Q: The target is profilin from Bathycoccaceae, with the sequence: MSGWDAMIESLSVIAVPDGDAAALSACCIADHAGNVWGQSAQFPGFNADEARALMALFADPIERASEGITIGGSRYVFLNGGDDYGVVRGKRGAQHGVVIKKTKTAFVIGIHGDNLETRQVSAHVEQFGDYLASQGM
The starting binder is a nanobody: EVQLVESGGGLVQAGGSLRLSCAASGSTSRRHSLRWYRQAPGKQRELVASINPFDLITYVDSVKGRFTISRDNAENTLYLQMNSLKPEDTAVYYCWDLRVSGGIKKYWGQGTQVTVSS

Co-folded model of the target and the binder:
């Protein structure tokens, strides 16, 4: 098992306060050009066009929010975020969402369903991004 | 299968110190989430301290500055150093271990009694 495989396993599961755990629907770690370093089995994909659009969204969320967030061909309505906080968040319907943390070199992407709230996923994904930043990434 | 065994509990006077240990069987090098919980008589089990797969540590406010969570991955052992103990810390202390390897697996220890006399 590669080091990215172990990191993806850790990213994919969130410990919740009551001694239980919940899983992301999918997750991924990629560079800013869309090259995937690791992904969960059900991750829908990530490519250069999507990475470029995501970089542009981070840089100017006011101008580009109406375009939403597209990951693996699926579009999410933009909720909030940008370079000021290094995170963007989106929703697809009432119960599905995506959180993306941008580090110096990487995107950390978490996709969730109705077993998790976007704020829980955001806390977890951002902590992973902070860990990567501590390692120079 | 993982079994967790706590040790280090006992009777101690207020102001004293104890160090709890939680030894896990089935050692692995994978990162996982580890926690200490406690349950006082007649109360619900509460989270005391946690360390997540990314080495972020949190504590409940009532133990901050007094308790320290740590782990030794080589020994597959979780620790809780408890200083400046108070009678309100009296409880059974449990370790909790969340692992992800072919699925989500949650494990509880049997508990160790900590009694702090005034």
């Amino acid at each position: 098992m590669s080091g990215w495989d172990a990191m993806i396993e850790s990213l994919s599961v969130i410990a919740v306060p009551d001694g239980d755990a919940a899983a992301l629907s999918a997750c991924c770690i990629a560079d800013h050009a869309g090259n995937v370093w690791g992904q969960s089995a059900q991750f829908p994909g990530f490519n250069a066009d999507e990475a470029r659009a995501l970089m542009a969204l981070f840089a100017d969320p006011i101008e580009r929010a109406s375009e939403g967030i597209t990951i693996g061909g699926s579009r999410y309505v933009f909720l909030n975020g940008g370079d000021d906080y290094g995170v963007v968040r989106g929703k697809r319907g009432a119960q599905h969402g995506v959180v993306i943390k941008k580090t110096k070199t990487a995107f950390v992407i978490g996709i969730h369903g109705d077993n998790l709230e976007t704020r829980q996923v955001s806390a977890h994904v951002e902590q992973f991004g902070d860990y990567l930043a501590s390692q120079g990434m | 299968e993982v079994q967790l065994v706590e040790s280090g509990g006992g009777l101690v006077q207020a102001g004293g110190s104890l160090r709890l240990s939680c030894a896990a069987s089935g050692s692995t090098s994978r990162r996982h989430s580890l926690r200490w919980y406690r349950q006082a008589p007649g109360k619900q089990r509460e989270l005391v301290a946690s360390i997540n797969p990314f080495d972020l540590i949190t504590y409940v406010d009532s133990v901050k500055g007094r308790f320290t969570i740590s782990r030794d991955n080589a020994e597959n052992t979780l620790y809780l150093q408890m200083n400046s103990l108070k009678p309100e810390d009296t409880a059974v202390y449990y370790c909790w271990d969340l692992r992800v390897s072919g699925g989500i697996k949650k494990y509880w220890g049997q508990g160790t009694q900590v009694t702090v006399s005034s």
What site is in play?

A: Numbering each chain sequentially, the site includes target A6, E9, S10, L11, H124, Q127, F128 and Y131 in helices, V13, A15, V16, D20, A21 and A23 in strands, and D18 and G19 in a loop. Every structure and binding outcome here is predicted, not measured.

Q: The first mutant is I104→A + K106→R, in the binder's CDR3. How does it fare?

A: It is a predicted loss. I104 rests against target V13 and K106 forms a salt bridge with target D20, but the mutant has no reliable pose. Arginine keeps the charge, so the cause may be its different shape or alanine's smaller hydrophobic surface. The starting design remains the incumbent.

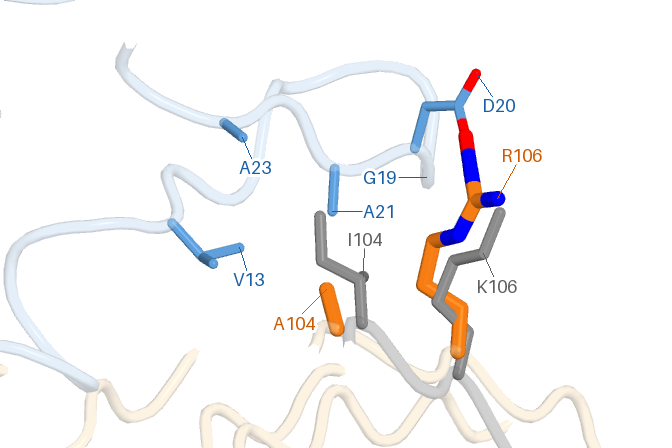
I104→A + K106→R near target V13 and D20, with old side chains gray, new ones orange and target residues blue. Throughout, dashed lines are the polar contacts of just the one model drawn; the description keeps to bonds found in a majority of the models.

Q: What about F54→I + L56→F, in CDR2?

A: A predicted gain, and this becomes the incumbent. Binder F54 lies against target S10, F128 and Y131; isoleucine keeps the aromatic partners and trades S10 for M7 and Q127. F56 meets target Q127 as leucine does. Both positions stay hydrophobic, which plausibly suits this patch, but neither change can be credited alone.

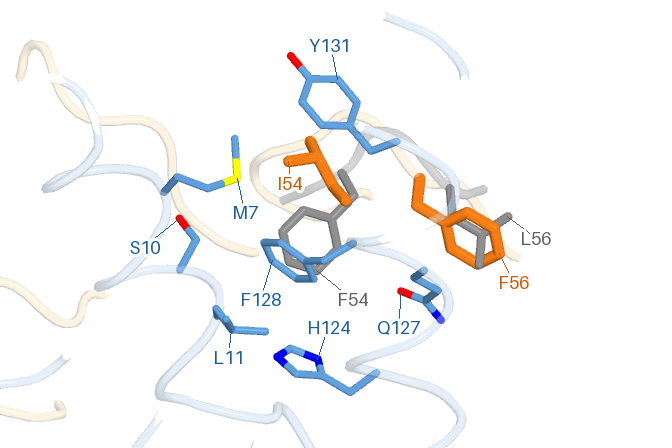
F54→I + L56→F beside target M7, Q127, F128 and Y131.

Q: And R30→L + I54→M + K106→R, spread over the three CDRs?

A: The predicted loss is large, with no dependable pose. Leucine cannot replace the salt bridge from binder R30 to target E9, a possible cause, though the contacts at 54 and 106 are disturbed too.

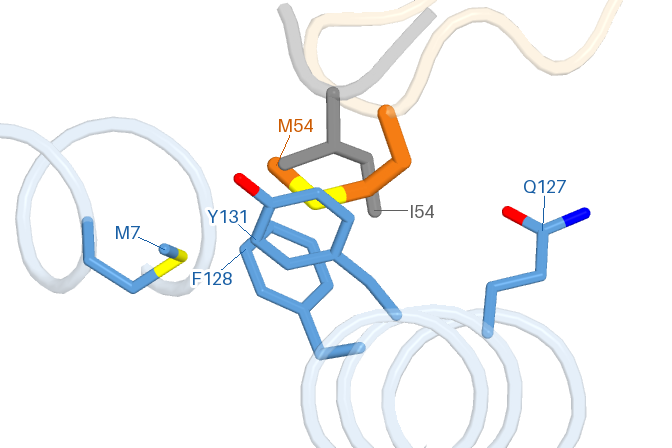
I54→M near target M7, Q127, F128 and Y131.

Q: What comes of L34→M in CDR1, with P53→V + I54→F?

A: These bring a predicted gain and are carried forward. Binder 34 has no lasting target contact either way, and V53 touches target S10 as proline does. The restored F54 keeps target Q127, F128 and Y131 and reaches H124 instead of M7. A ring may fit well among those aromatic side chains.

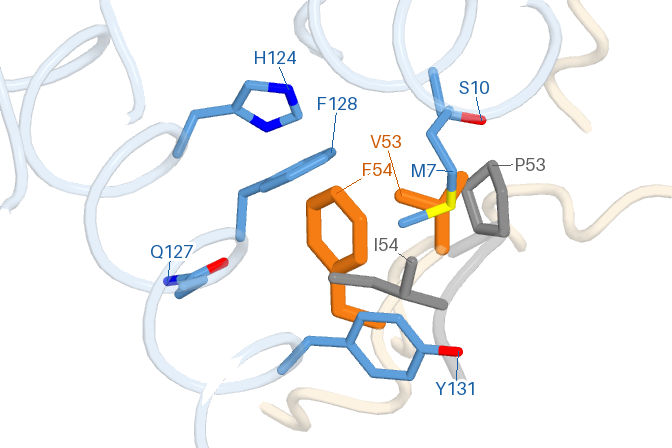
P53→V + I54→F with target S10, H124, F128 and Y131.

Q: How about R35→K in CDR1 + W96→F in CDR3?

A: A large predicted loss, without a trustworthy pose. Binder R35 hydrogen-bonds to the backbone of target A15 and V16, and W96 to that of G19; both also lean on A15. Lysine lacks arginine's broad fan of donors and phenylalanine lacks the indole NH, so these conservative-looking changes probably weaken the hold on the backbone.

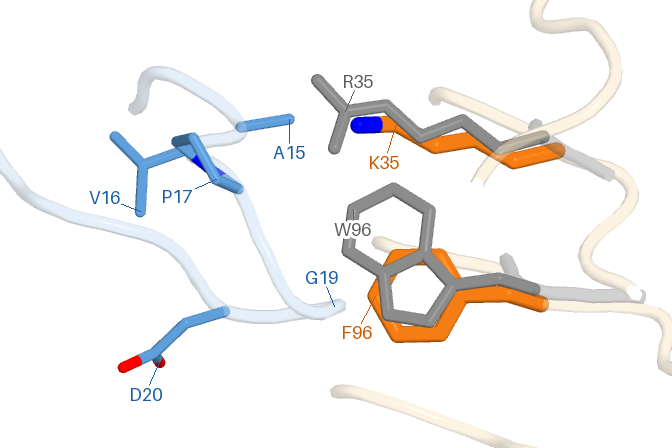
R35→K + W96→F near target A15, V16 and G19.

Q: What does R30→Q + V100→F + K106→Y do?

A: It gives a large predicted loss. Binder Q30 still touches target E9 but forms no salt bridge, and Y106 only grazes G19 and D20. In CDR3, F100 adds target S12 to valine's E9 and V13, while binder R35 loses its bond to A15. New contacts elsewhere apparently cannot make up for the missing charge pairs and backbone bonding.

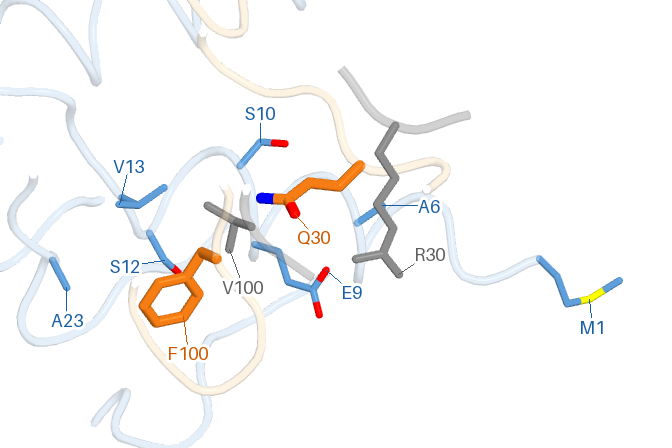
R30→Q + V100→F around target A6, E9, S12 and V13.

Q: Next is V53→M + D55→G + F56→L, all in CDR2.

A: The result is a predicted gain and a new incumbent. Binder 53 moves its contact from target S10 to F128, L56 stays on Q127, and 55 makes no sustained contact before or after. In CDR1, binder H32 now hydrogen-bonds to the backbone of target S10 and V13, suggesting that the loops settle differently.

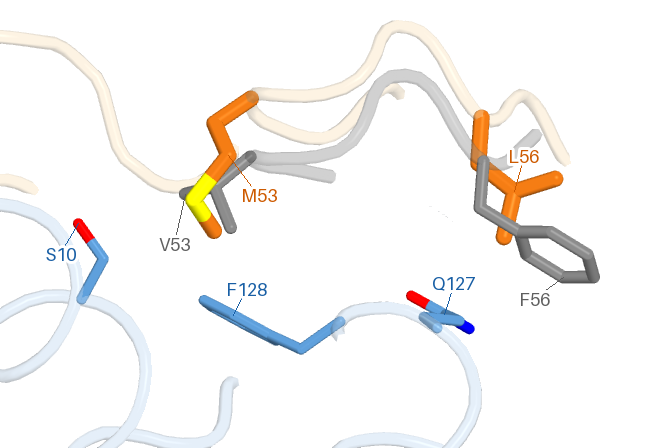
V53→M + F56→L near target S10, Q127 and F128.

Q: What happens with M34→L + M53→P?

A: Another predicted gain, which is kept. Binder 34 still has no regular target partner. P53 returns to target S10, and its neighbour F54 picks up S10 and H124, although binder G102 loses a backbone bond to E9. Proline's rigidity may help position the ring.

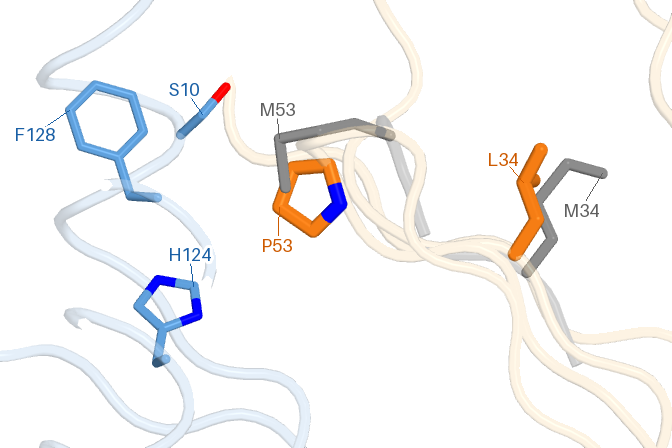
M34→L + M53→P with target S10, H124 and F128.

Q: And R35→I + L56→Q + L98→V?

A: This is a large predicted loss, and the pose is uncertain. Isoleucine's side chain cannot make binder R35's backbone bonds. Valine shortens the CDR3 residue covering target A15 and A21, and glutamine puts a polar group against Q127. Any of these could contribute.

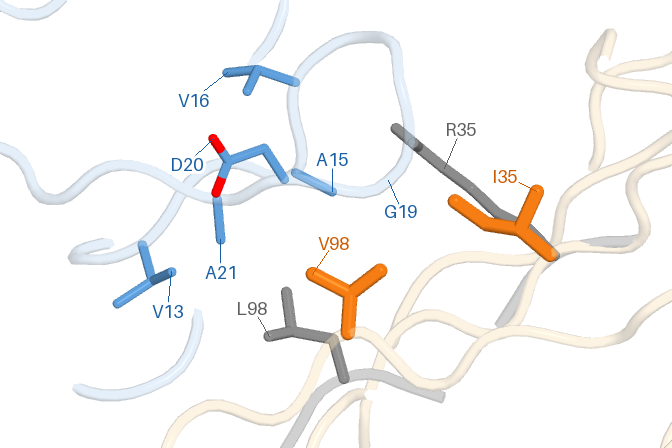
R35→I + L98→V laid onto the incumbent's pose, near target A15, V16 and A21.

Q: How does S33→A in CDR1 fare with F54→I + T58→D in CDR2?

A: It comes out as a predicted loss. Binder 33 only brushes target A15 in either form, and 58 has no stable contact. I54 gives up target S10 and H124, while binder R30 and H32 lose bonds to the backbone of A6 and S10. Isoleucine also appears in an earlier gain, so its effect may depend on its neighbours.

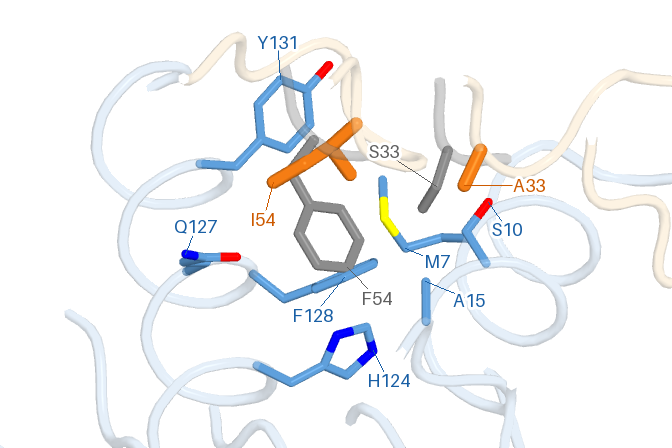
S33→A + F54→I near target A15, H124, F128 and Y131.

Q: What about R35→K + L98→M + V100→N?

A: No convincing pose emerges, and the predicted loss is large. Lysine again replaces the binder arginine that holds target A15 and V16, which hints that charge alone is insufficient. However, the packing of binder 98 on A15 and A21, and of 100 on E9 and V13, is also altered.

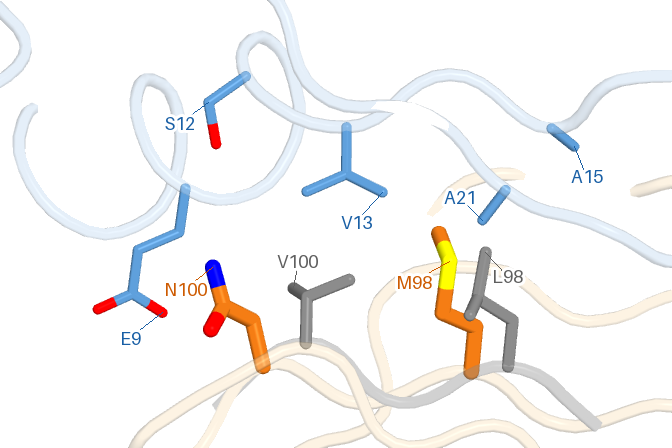
L98→M + V100→N near target E9, V13, A15 and A21.

Q: And P53→Y + F54→W + V100→N?

A: A predicted loss. Binder Y53 extends beyond target S10 to A6 and M7, W54 keeps phenylalanine's partners except Q127, and N100 bonds to the backbone of E9 while staying on V13. Binder R30 loses its hydrogen bonds to A6 and S10, and H32 rearranges. The larger rings may crowd CDR1 out of position.

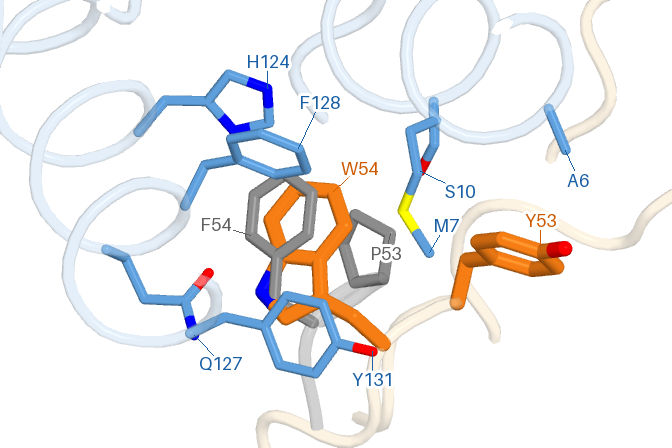
P53→Y + F54→W beside target A6, S10, F128 and Y131.

Q: What is the outcome of S33→G + L98→R + I104→V?

A: A large predicted loss, with no credible pose. Binder R98 would bring a charge to the nonpolar target A15 and A21, a likely mismatch. The shorter V104 beside target V13 and the more flexible G33 may also matter.

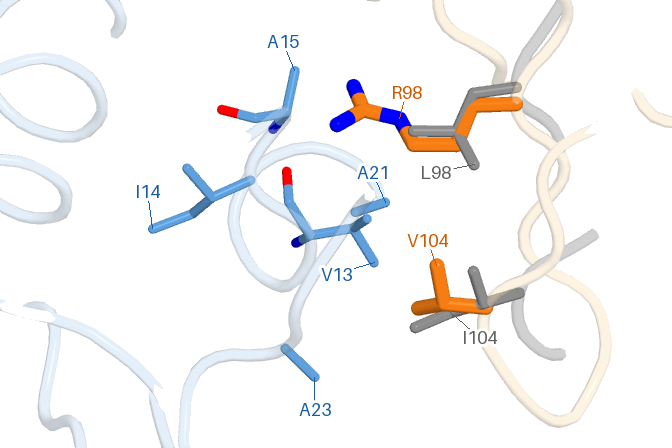
L98→R + I104→V near target V13, A15 and A21.

Q: How about S29→F in CDR1, with G55→D + V100→T?

A: Here too the predicted loss is large. Binder 29 and 55 have no persistent target contact in either form, and T100 keeps target V13 but leaves E9. Binder R30, though unchanged, loses its salt bridge to E9 and its bonds to A6 and S10. The contacts do not reveal which change dislodges it.

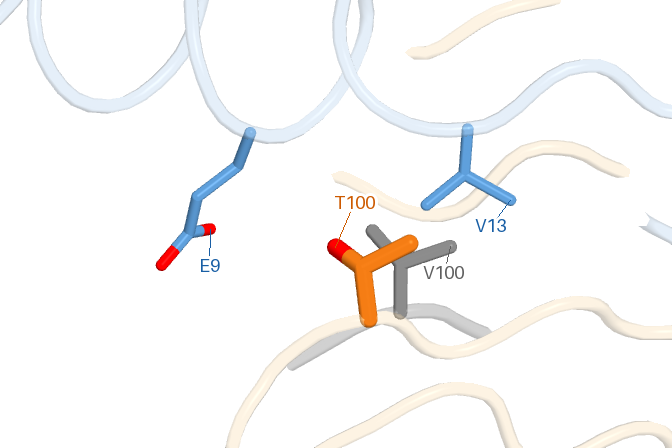
V100→T with target E9 and V13.

Q: And R30→G in CDR1, with N52→R + L56→T in CDR2?

A: They produce a large predicted loss. Glycine abandons binder R30's contacts with target A6, E9 and S10. R52 touches target Q127 without asparagine's hydrogen bond, T56 hardly reaches it, and F54 slips off S10, H124 and Q127. Both loops appear to lose their hold on the helices.

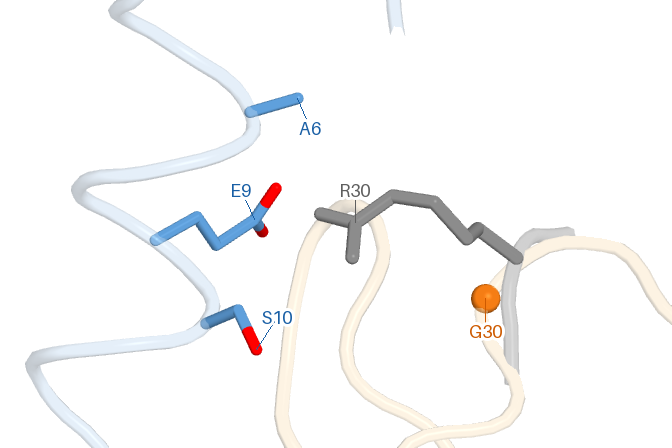
R30→G beside target A6, E9 and S10.

Q: Which design is best overall?

A: The incumbent reached with M34→L + M53→P: EVQLVESGGGLVQAGGSLRLSCAASGSTSRRHSLRWYRQAPGKQRELVASINPFGLITYVDSVKGRFTISRDNAENTLYLQMNSLKPEDTAVYYCWDLRVSGGIKKYWGQGTQVTVSS

Its interface is confidently modelled, and it is a large predicted gain over the start. Every other accepted change is eventually reversed, so the only net difference is D55→G, at a binder position with no steady target contact. Glycine may let CDR2 turn more comfortably, or removing the charge may help; the contacts do not settle this.

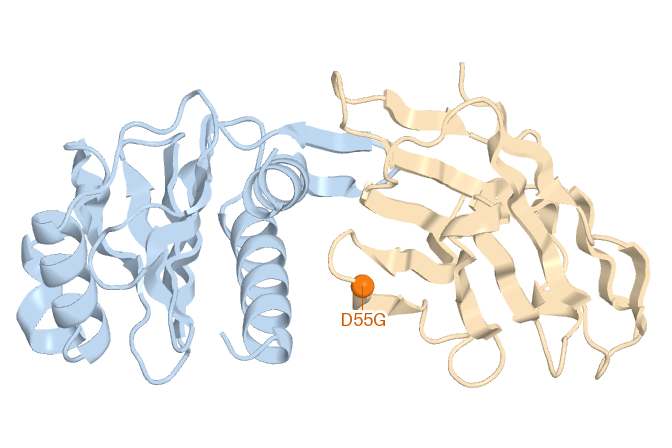
The final complex, with the target pale blue, the binder pale orange and the changed position, 55, as orange spheres.

Q: What does this target want from a binder?

A: The predictions favor hydrogen-bond donors for its exposed backbone: binder R35 to target A15 and V16, W96 and framework Y37 to G19, and H32 to S10 and V13. They favor positive partners for its acids, with binder R30 at target E9 and K106 at D20.

On the helices, the favored arrangement has binder P53 on target S10, F54 among H124, F128 and Y131, and N52 and L56 at Q127, with glycine at 55. Aliphatic binder L98, V100 and I104 cover target V13, A15 and A21.

They argue against replacing binder R30, R35 or K106, even with similar residues, against charge at 98, and against enlarging 53 and 54 together. Those cautions are inferences from combined changes; only glycine at 55 is isolated by a direct comparison.